Student: Which surface of the target, a PadR-like family transcriptional regulator from Maricaulaceae, does this nanobody cover?

The target sequence is MNLDSWKSQMRKGAAEFAVLSALRDGELYGVELVARLTGADSVGLSEGTVYPLLRRLQSDGRLQARWEVNDNAPPRKYYSLTKAGREAVDGMAGFWSEFQTQLNLIVRA

The starting nanobody is EVQLVESGGGLVQAGGSLRLSCAASGFTFSDYDFGWYRQAPGKQRVVVASIGFDGTTDYANSVKGRFTISRDNAKNTVYLQMNSLKPEDTAVYYCARFWDGGYETRVSWGQGTQVTVSS

The predicted pose of the binder on its target:
């Protein structure tokens, strides 16, 4: 496995956690959410990964989405966590904390 | 080719009801979100209701409690049930498919159907 393939697998493994974590503090406009995850100073996911993942998470009941319906504004799609999504990201955060601590002991040794 | 064809408009007395239909073709219907917009004479086209691919709905305050958006994935059709109609509901109503690929939100439109509510 080359380095680029390894990086891709790492990003795919973390993608769901990254999406759910970005929404912990509240609802986000979809374009901004995707930009946070795909930008140069980010986890480096692709749009081809993020958009299908958003749909799957919404279908699985971990995200909900709404189109902003206003008399004076163009439509915007907003995403937020459901109760199930919040429970999932809390569990993932706990695991991630333990995992990174143990891995860092090996990597820095 | 993406096509959205609205029907069910007409003339109705205030307090009456109409049901609009939007027949969709040229794409995988169940994958998309939809909405109904309206444009009154001399006004901007504004969204009045939306429905997600998962069935989640939202409404403009001016129609909440009176209008109901729904979808039938087997018939590739979106509906707008309009009850307790008022003269201010008079407008051309448009069915819209929402698309948010990449960093942009796009809307595909139907041709529109006229609703006229007389006092």
């Amino acid at each position: 496995m080359n380095l680029d393939s390894w990086k891709s697998q790492m990003r795919k493994g973390a993608a769901e956690f990254a999406v759910l974590s970005a929404l912990r503090d509240g609802e986000l406009y979809g374009v901004e959410l995707v930009a946070r995850l795909t930008g140069a100073d980010s986890v480096g996911l692709s749009e081809g990964t993020v958009y299908p993942l958003l749909r799957r998470l919404q279908s699985d009941g971990r995200l909900q989405a709404r189109w902003e319906v206003n008399d004076n504004a163009p439509p915007r799609k907003y995403y937020s966590l459901t109760k199930a999504g919040r429970e999932a990201v809390d569990g993932m955060a706990g695991f991630w904390s333990e995992f990174q601590t143990q891995l860092n002991l090996i990597v820095r040794a | 080719e993406v096509q959205l064809v609205e029907s069910g408009g007409g003339l109705v007395q205030a307090g009456g009801s109409l049901r609009l239909s939007c027949a969709a073709s040229g794409f995988t219907f169940s994958d998309y979100d939809f909405g109904w917009y309206r444009q009154a004479p001399g006004k901007q086209r504004v969204v009045v209701a939306s429905i997600g691919f998962d069935g989640t709905t939202d409404y403009a305050n001016s129609v909440k409690g009176r209008f109901t958006i729904s979808r039938d994935n087997a018939k590739n059709t979106v509906y707008l049930q309009m009850n307790s109609l008022k003269p201010e509901d008079t407008a051309v109503y448009y069915c819209a498919r929402f698309w948010d690929g990449g960093y942009e939100t796009r809307v595909s439109w139907g041709q529109g159907t006229q609703v006229t509510v007389s006092s």

Tutor: It covers a helical patch including target Val31, Tyr51, Arg55 and Gln58, the strand residues Trp67 and Lys77, and a loop carrying Val69, Asp71 and Pro75. The binder uses its framework and all three binding loops, CDR1 to CDR3. Numbering is sequential along each chain, without an antibody scheme. All structures and binding effects here are computed, not measured, and may be mistaken.

Student: The first round changes binder aspartate 33 to methionine, in CDR1. What happens?

Tutor: The variant is predicted to bind more weakly. Asp33 rests against target Trp67, hydrogen-bonds to it and forms a salt bridge with Lys77. Methionine cannot supply that charge, which may be why no reliable binding arrangement emerges.

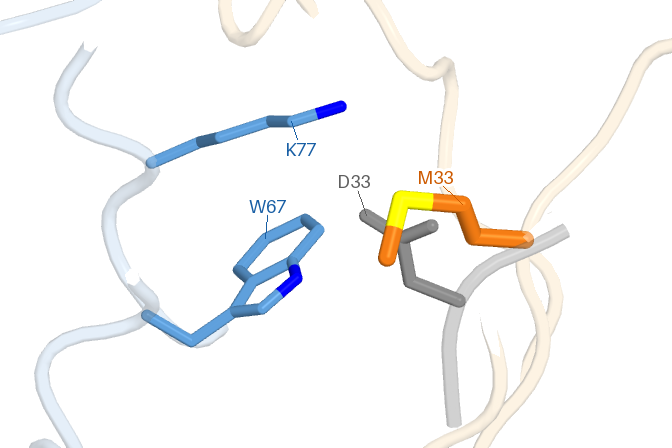
Aspartate 33 to methionine beside target Trp67 and Lys77, with the old side chain gray, the new one orange and target residues blue. Throughout, dashed lines are the polar contacts of just the one model drawn; the text follows the consensus of the predictions, so the two can differ.

Student: What about aspartate 33 to tyrosine, aspartate 54 to leucine in CDR2, and phenylalanine 98 to asparagine in CDR3?

Tutor: Weaker binding is predicted, so the starting design stays. The variant's placement is uncertain, but its side chains cannot reproduce Asp33's salt bridge or Asp54's hydrogen bond to target Gln58. Asparagine also offers less nonpolar surface where Phe98 meets target Trp67 and Pro75. Any of these could contribute.

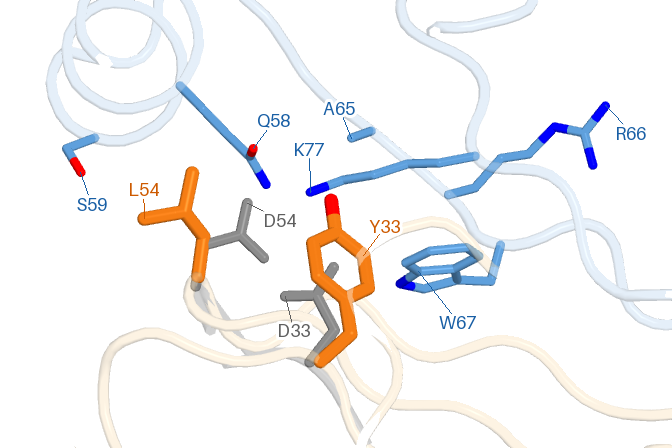
Aspartate 33 to tyrosine and aspartate 54 to leucine, overlaid on the earlier pose near target Gln58, Trp67 and Lys77.

Student: And phenylalanine 98 to methionine alone?

Tutor: This is predicted to bind more tightly and becomes the best design so far. Met98 still lies against target Trp67 and Pro75, where a flexible nonpolar chain may fit better than a rigid ring. Elsewhere, binder Asp58 gains a hydrogen bond to the target's Val69 backbone, and binder Ser62 gains one to target Asp71.

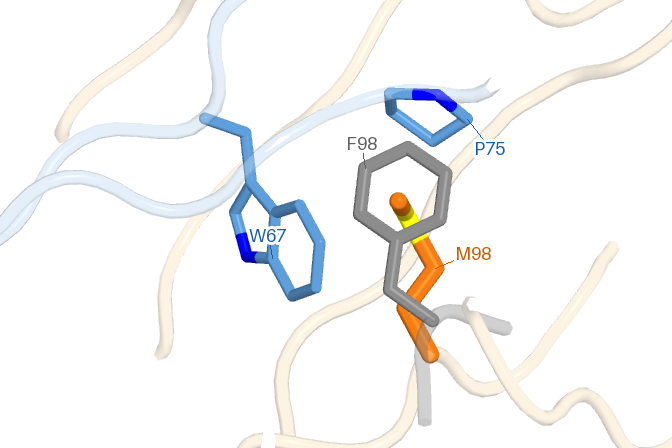
Phenylalanine 98 to methionine beside target Trp67 and Pro75.

Student: On that design, how do aspartate 33 to glutamate, aspartate 58 to methionine in CDR2, and aspartate 100 to glutamine in CDR3 fare?

Tutor: Together they weaken predicted binding. Glu33 keeps the salt bridge to target Lys77 but trades its Trp67 contacts for a hydrogen bond to Gln58. Met58 leaves target Val69 for Arg66, Gln100 only grazes the Lys77 that aspartate leans on, and binder Met98 loses target Pro75. The loss cannot be assigned to one substitution.

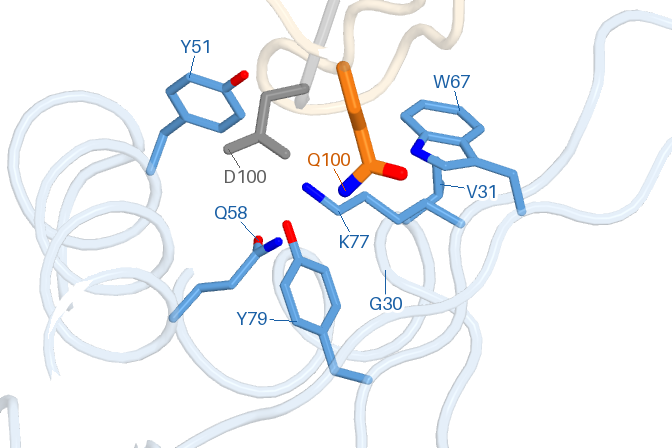
Aspartate 100 to glutamine near target Tyr51, Lys77 and Tyr79.

Student: What does aspartate 33 to glutamate do by itself?

Tutor: Predicted binding is about the same, and Asp33 stays. Here glutamate preserves the contacts with target Trp67 and Lys77 and adds a hydrogen bond to Gln58, while binder Thr105 loses its Trp67 contact and its bond to the Pro75 backbone. Either acid seems acceptable at this position.

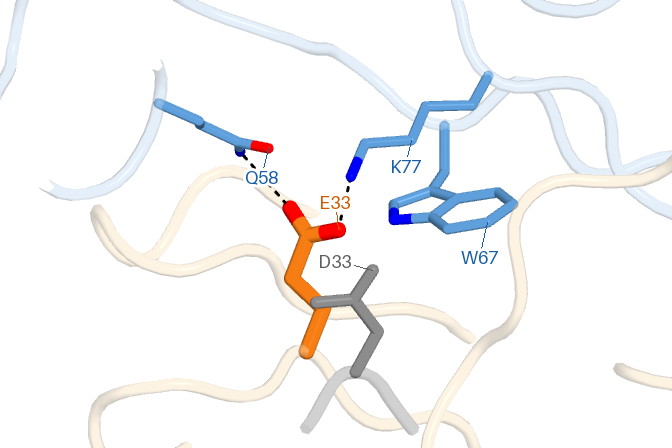
Aspartate 33 to glutamate among target Gln58, Trp67 and Lys77.

Student: Next come aspartate 31 to glutamate in CDR1, with phenylalanine 53 to asparagine and aspartate 58 to tyrosine in CDR2.

Tutor: That variant is predicted to bind far more weakly, and it has no dependable placement. In the best design so far, Asp31's backbone hydrogen-bonds to target Arg55, Phe53 lies against Gln58, and Asp58 engages Val69. Removing one ring or crowding in another could disturb the fit, but the effects are not separated.

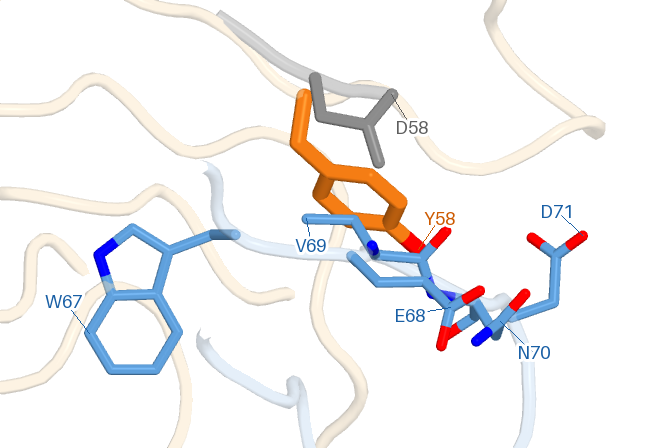
Aspartate 58 to tyrosine, overlaid on the earlier pose near target Trp67, Val69 and Asn70.

Student: How about tyrosine 59 to phenylalanine in CDR2, with glycine 101 to alanine and threonine 105 to isoleucine in CDR3?

Tutor: Expected binding is essentially unchanged, so the set is not kept. Binder positions 59 and 101 only brush target Val69 and Tyr51, respectively, before and after. Ile105 keeps target Trp67 but loses threonine's contact and hydrogen bond with Pro75, and binder Asp100 no longer rests against target Lys77.

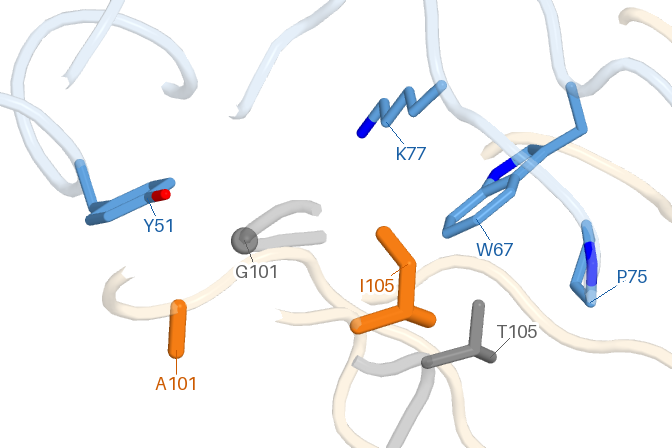
Threonine 105 to isoleucine and glycine 101 to alanine near target Tyr51, Trp67 and Pro75.

Student: And glycine 101 to alanine alone?

Tutor: Tighter binding is predicted, and Ala101 is carried forward. It still hardly meets target Tyr51, so its own contacts do not explain the gain. However, binder Tyr103 now nestles against target Val34 and Ala35 and hydrogen-bonds to Thr38. Alanine restricts the backbone more than glycine and may favor this loop shape, although Asp100's contact with target Lys77 and Thr105's bond to Pro75 are lost.

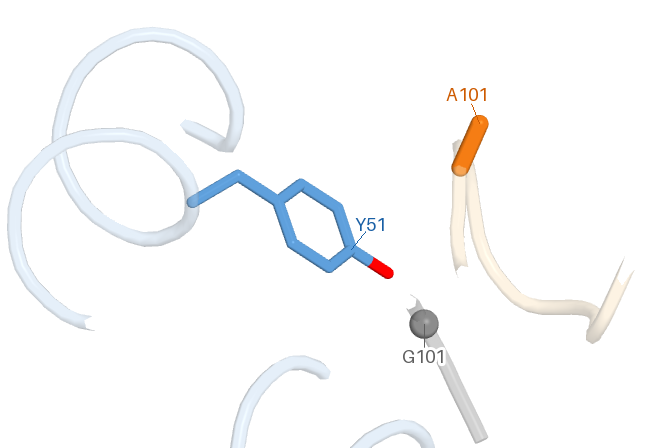
Glycine 101 to alanine near target Tyr51, with the old binder overlaid on the new pose.

Student: What follows from phenylalanine 53 to tryptophan, threonine 56 to valine in CDR2, and aspartate 100 to glutamate?

Tutor: Predicted binding holds level, so the best design so far stands. Trp53 covers target Arg55, Gln58 and Ser59 as phenylalanine does, adding a hydrogen bond to Gln58, while position 56 remains peripheral. Where Asp100 touches target Val31 and Tyr51, Glu100 meets Gly30, Tyr51 and Lys77 and hydrogen-bonds to Tyr79 and the Val31 backbone. Losses may offset this: binder Val46 leaves target Asp71, and binder Gly102 loses its bond to Tyr51.

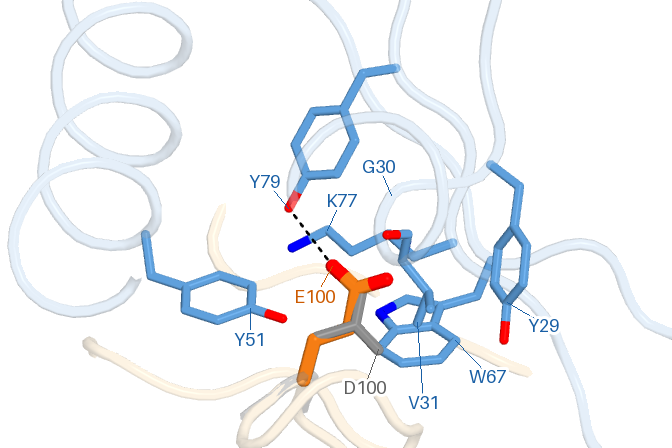
Aspartate 100 to glutamate among target Val31, Tyr51, Lys77 and Tyr79.

Student: What about aspartate 58 to asparagine?

Tutor: It makes no clear difference to modelled binding and is not adopted in this round. Asn58 sits more loosely by target Val69 than aspartate does. Binder Ala60 picks up target Asn70, while binder Gly102 loses its hydrogen bond to Tyr51.

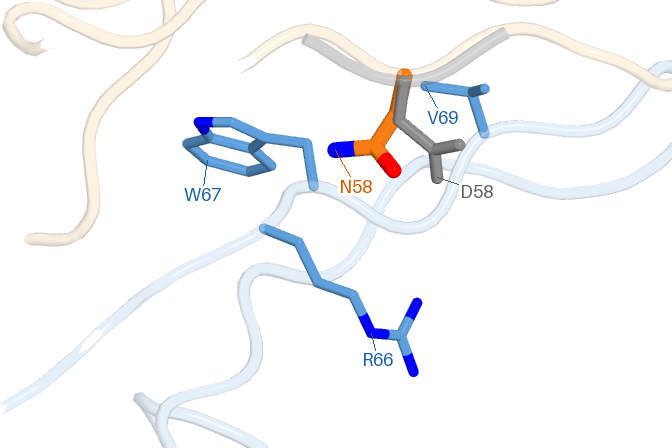
Aspartate 58 to asparagine near target Arg66, Trp67 and Val69.

Student: And aspartate 54 to glutamine, methionine 98 to tryptophan, and tyrosine 103 to leucine in CDR3?

Tutor: This combination is predicted to bind more weakly. Gln54 engages target Gln58 more extensively, and Trp98 reaches Pro75 as well as Trp67, but binder Tyr37 loses Pro75. Leu103 retains target Val34 and Ala35 yet, lacking a hydroxyl, gives up tyrosine's hydrogen bonds to Thr38 and Glu47. Those losses may outweigh the gains.

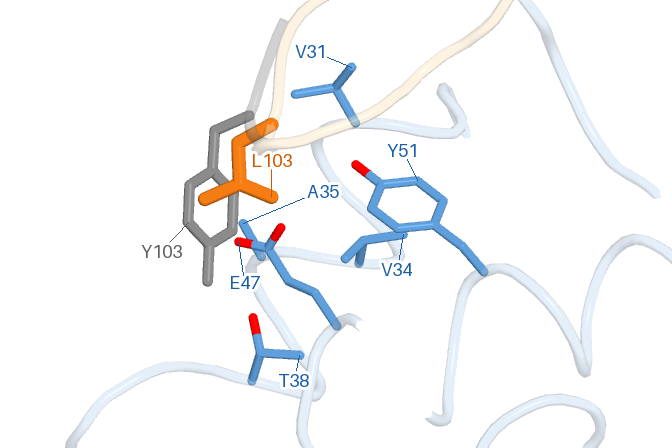
Tyrosine 103 to leucine beside target Val34, Ala35, Thr38 and Glu47.

Student: How does threonine 105 to valine fare?

Tutor: Binding is expected to weaken. Valine has threonine's shape without its hydroxyl, and it keeps target Trp67 while adding Pro75. Binder Asp100 also regains target Lys77. However, binder Tyr37 loses Pro75 and Tyr103 loses target Val34 and Thr38, suggesting an unfavorable shift in how the loop sits.

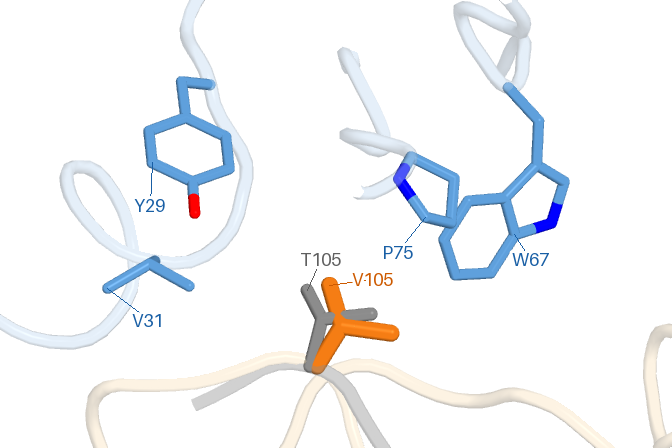
Threonine 105 to valine beside target Trp67 and Pro75.

Student: What about serine 50 to arginine, in CDR2?

Tutor: Predicted binding falls sharply. The small serine sits directly against target Trp67, and with arginine the complex cannot be modelled with confidence. There is probably too little room for a long, charged side chain.

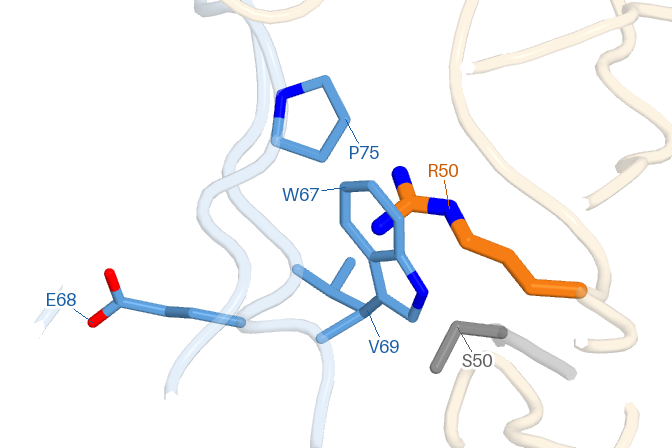
Serine 50 to arginine near target Trp67, Val69 and Pro75.

Student: Then aspartate 100 to glutamate, glycine 102 to aspartate and threonine 105 to isoleucine, all in CDR3?

Tutor: The variant is predicted to bind about as tightly and is set aside. Glu100 reaches target Lys77 and hydrogen-bonds to Tyr79, while Ile105 keeps Trp67. Position 102 switches its backbone hydrogen bond from target Tyr51 to Glu47, but the aspartate brings negative charges close together. That repulsion, with binder Asp31's lost bond to target Arg55, may cancel any gain.

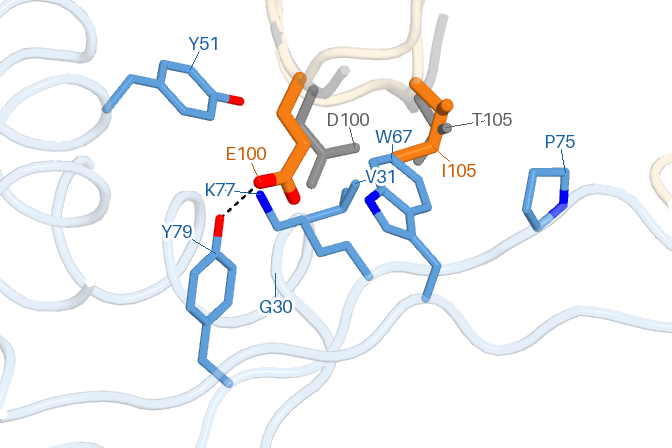
Aspartate 100 to glutamate and threonine 105 to isoleucine near target Tyr51, Trp67, Lys77 and Tyr79.

Student: What does aspartate 33 to phenylalanine do?

Tutor: It is predicted to bind much more weakly, with no trustworthy placement. The bulky ring can replace neither the hydrogen bond to target Trp67 nor the salt bridge to Lys77. Of the replacements here, only glutamate is tolerated, which points to a need for negative charge.

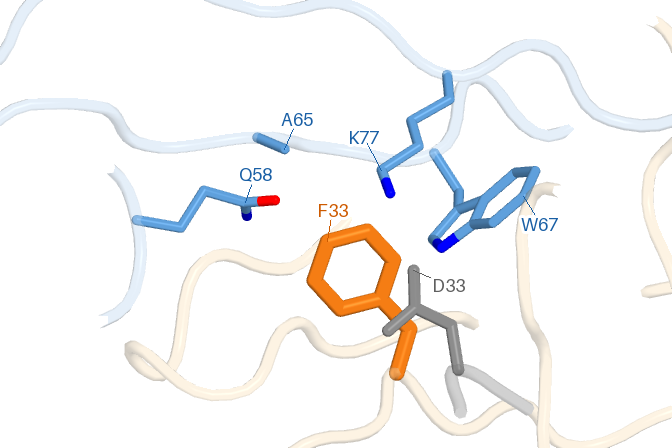
Aspartate 33 to phenylalanine near target Gln58, Trp67 and Lys77.

Student: And alanine 101 to glycine, glutamate 104 to arginine and threonine 105 to isoleucine, within CDR3?

Tutor: The prediction is weaker binding. Position 101 stays marginal and Ile105 keeps target Trp67, while Arg104 has no lasting contact where glutamate skims Val31. Binder Asn61 and Ser62 gain backbone bonds to target Asp71, but binder Tyr37, Val46 and Tyr103 lose Pro75, Asp71 and Val34, respectively. Restoring glycine may loosen the loop, though this round does not isolate it.

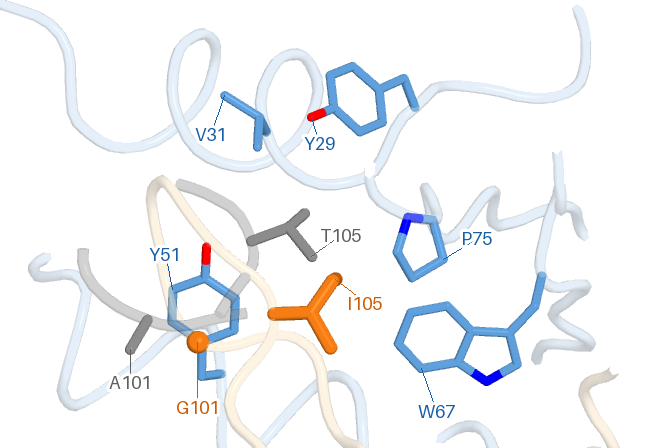
Threonine 105 to isoleucine and alanine 101 to glycine near target Tyr51, Trp67 and Pro75.

Student: What about phenylalanine 53 to tryptophan, aspartate 58 to asparagine and aspartate 100 to glutamate?

Tutor: This variant is predicted to bind more tightly, and all three substitutions are carried forward. Trp53 keeps target Arg55, Gln58 and Ser59. Asn58 holds Val69 and adds a hydrogen bond to the Trp67 backbone, plausibly because an amide can donate one. The longer Glu100 keeps target Tyr51, trades Val31 for Lys77 and bonds to Tyr79. Binder Thr105 regains its bond to Pro75, while Val46 loses Asp71. Each substitution also appears in an earlier neutral round, so the benefit may depend on the combination.

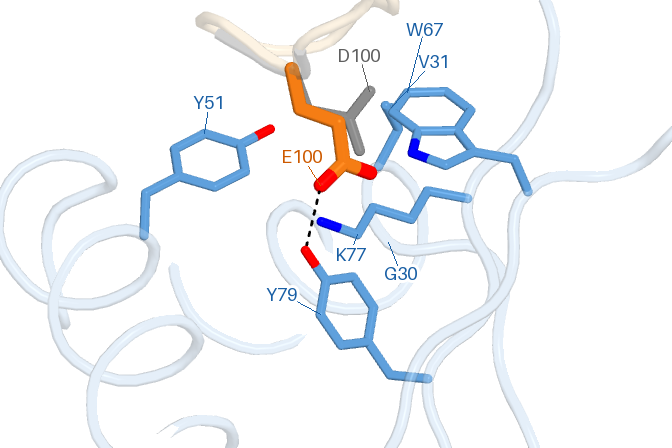
Aspartate 100 to glutamate beside target Tyr51, Lys77 and Tyr79.

Student: On that design, what does methionine 98 to tryptophan do?

Tutor: Far weaker binding is predicted. Both side chains touch target Trp67 and Pro75, though binder Asn58 loses its bond to the Trp67 backbone. The contacts hardly explain so large a drop, but the bulky ring may strain the fit.

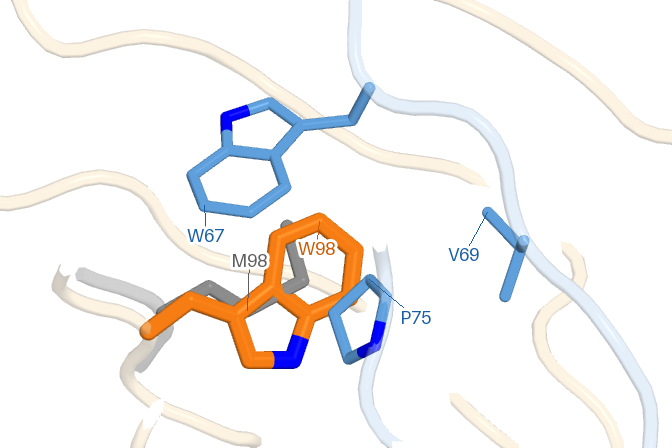
Methionine 98 to tryptophan near target Trp67, Val69 and Pro75.

Student: And methionine 98 to aspartate?

Tutor: That too is predicted to bind far more weakly, and its position on the target is unresolved. Methionine lies against the nonpolar rings of target Trp67 and Pro75, where burying a short, charged side chain is probably costly.

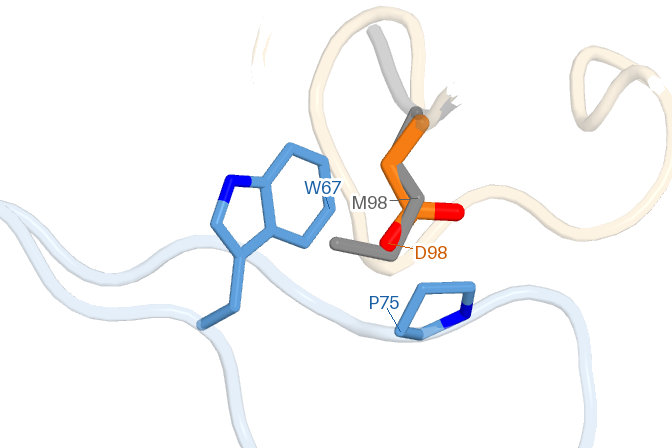
Methionine 98 to aspartate, overlaid on the earlier pose beside target Trp67 and Pro75.

Student: Which design is best overall?

Tutor: The one carrying Trp53, Asn58, Met98, Glu100 and Ala101. It is predicted to bind far more tightly than the starting nanobody, and its interface is modelled with confidence.

Its sequence is EVQLVESGGGLVQAGGSLRLSCAASGFTFSDYDFGWYRQAPGKQRVVVASIGWDGTTNYANSVKGRFTISRDNAKNTVYLQMNSLKPEDTAVYYCARMWEAGYETRVSWGQGTQVTVSS

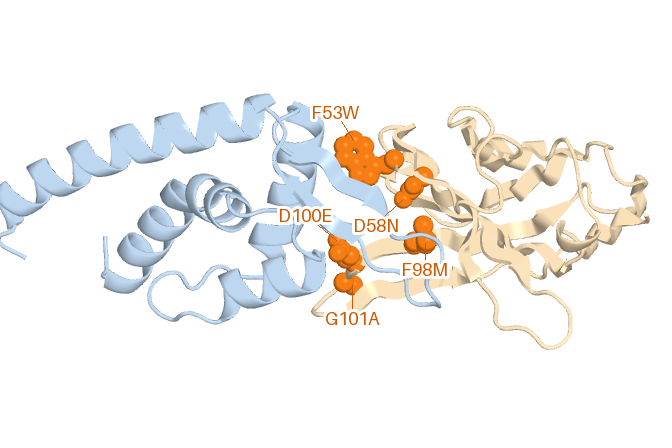
The whole final complex, with the target pale blue, the binder pale orange and side chains that differ from the start as orange spheres.

Student: So what does this target want from a binder?

Tutor: The predictions favor a close fit around target Trp67. That means an acid at binder position 33 to pair with target Lys77, a small residue such as serine at 50, and flexible, nonpolar methionine at 98 against Trp67 and Pro75. Threonine at 105 is favored over valine.

Along the target's helices, they favor alanine at binder position 101, apparently helping Tyr103 meet target Val34, Ala35 and Thr38, while binder Asp31 and Asp54 keep polar contacts with Arg55 and Gln58. Binder Trp53, Asn58 and Glu100 are favored as a set, supplying a broad ring against a helix and hydrogen bonds to the strands.

They disfavor nonpolar or aromatic residues at binder position 33, arginine at 50, and tryptophan or aspartate at 98. They also caution against gaining a local contact at the expense of the neighboring ones.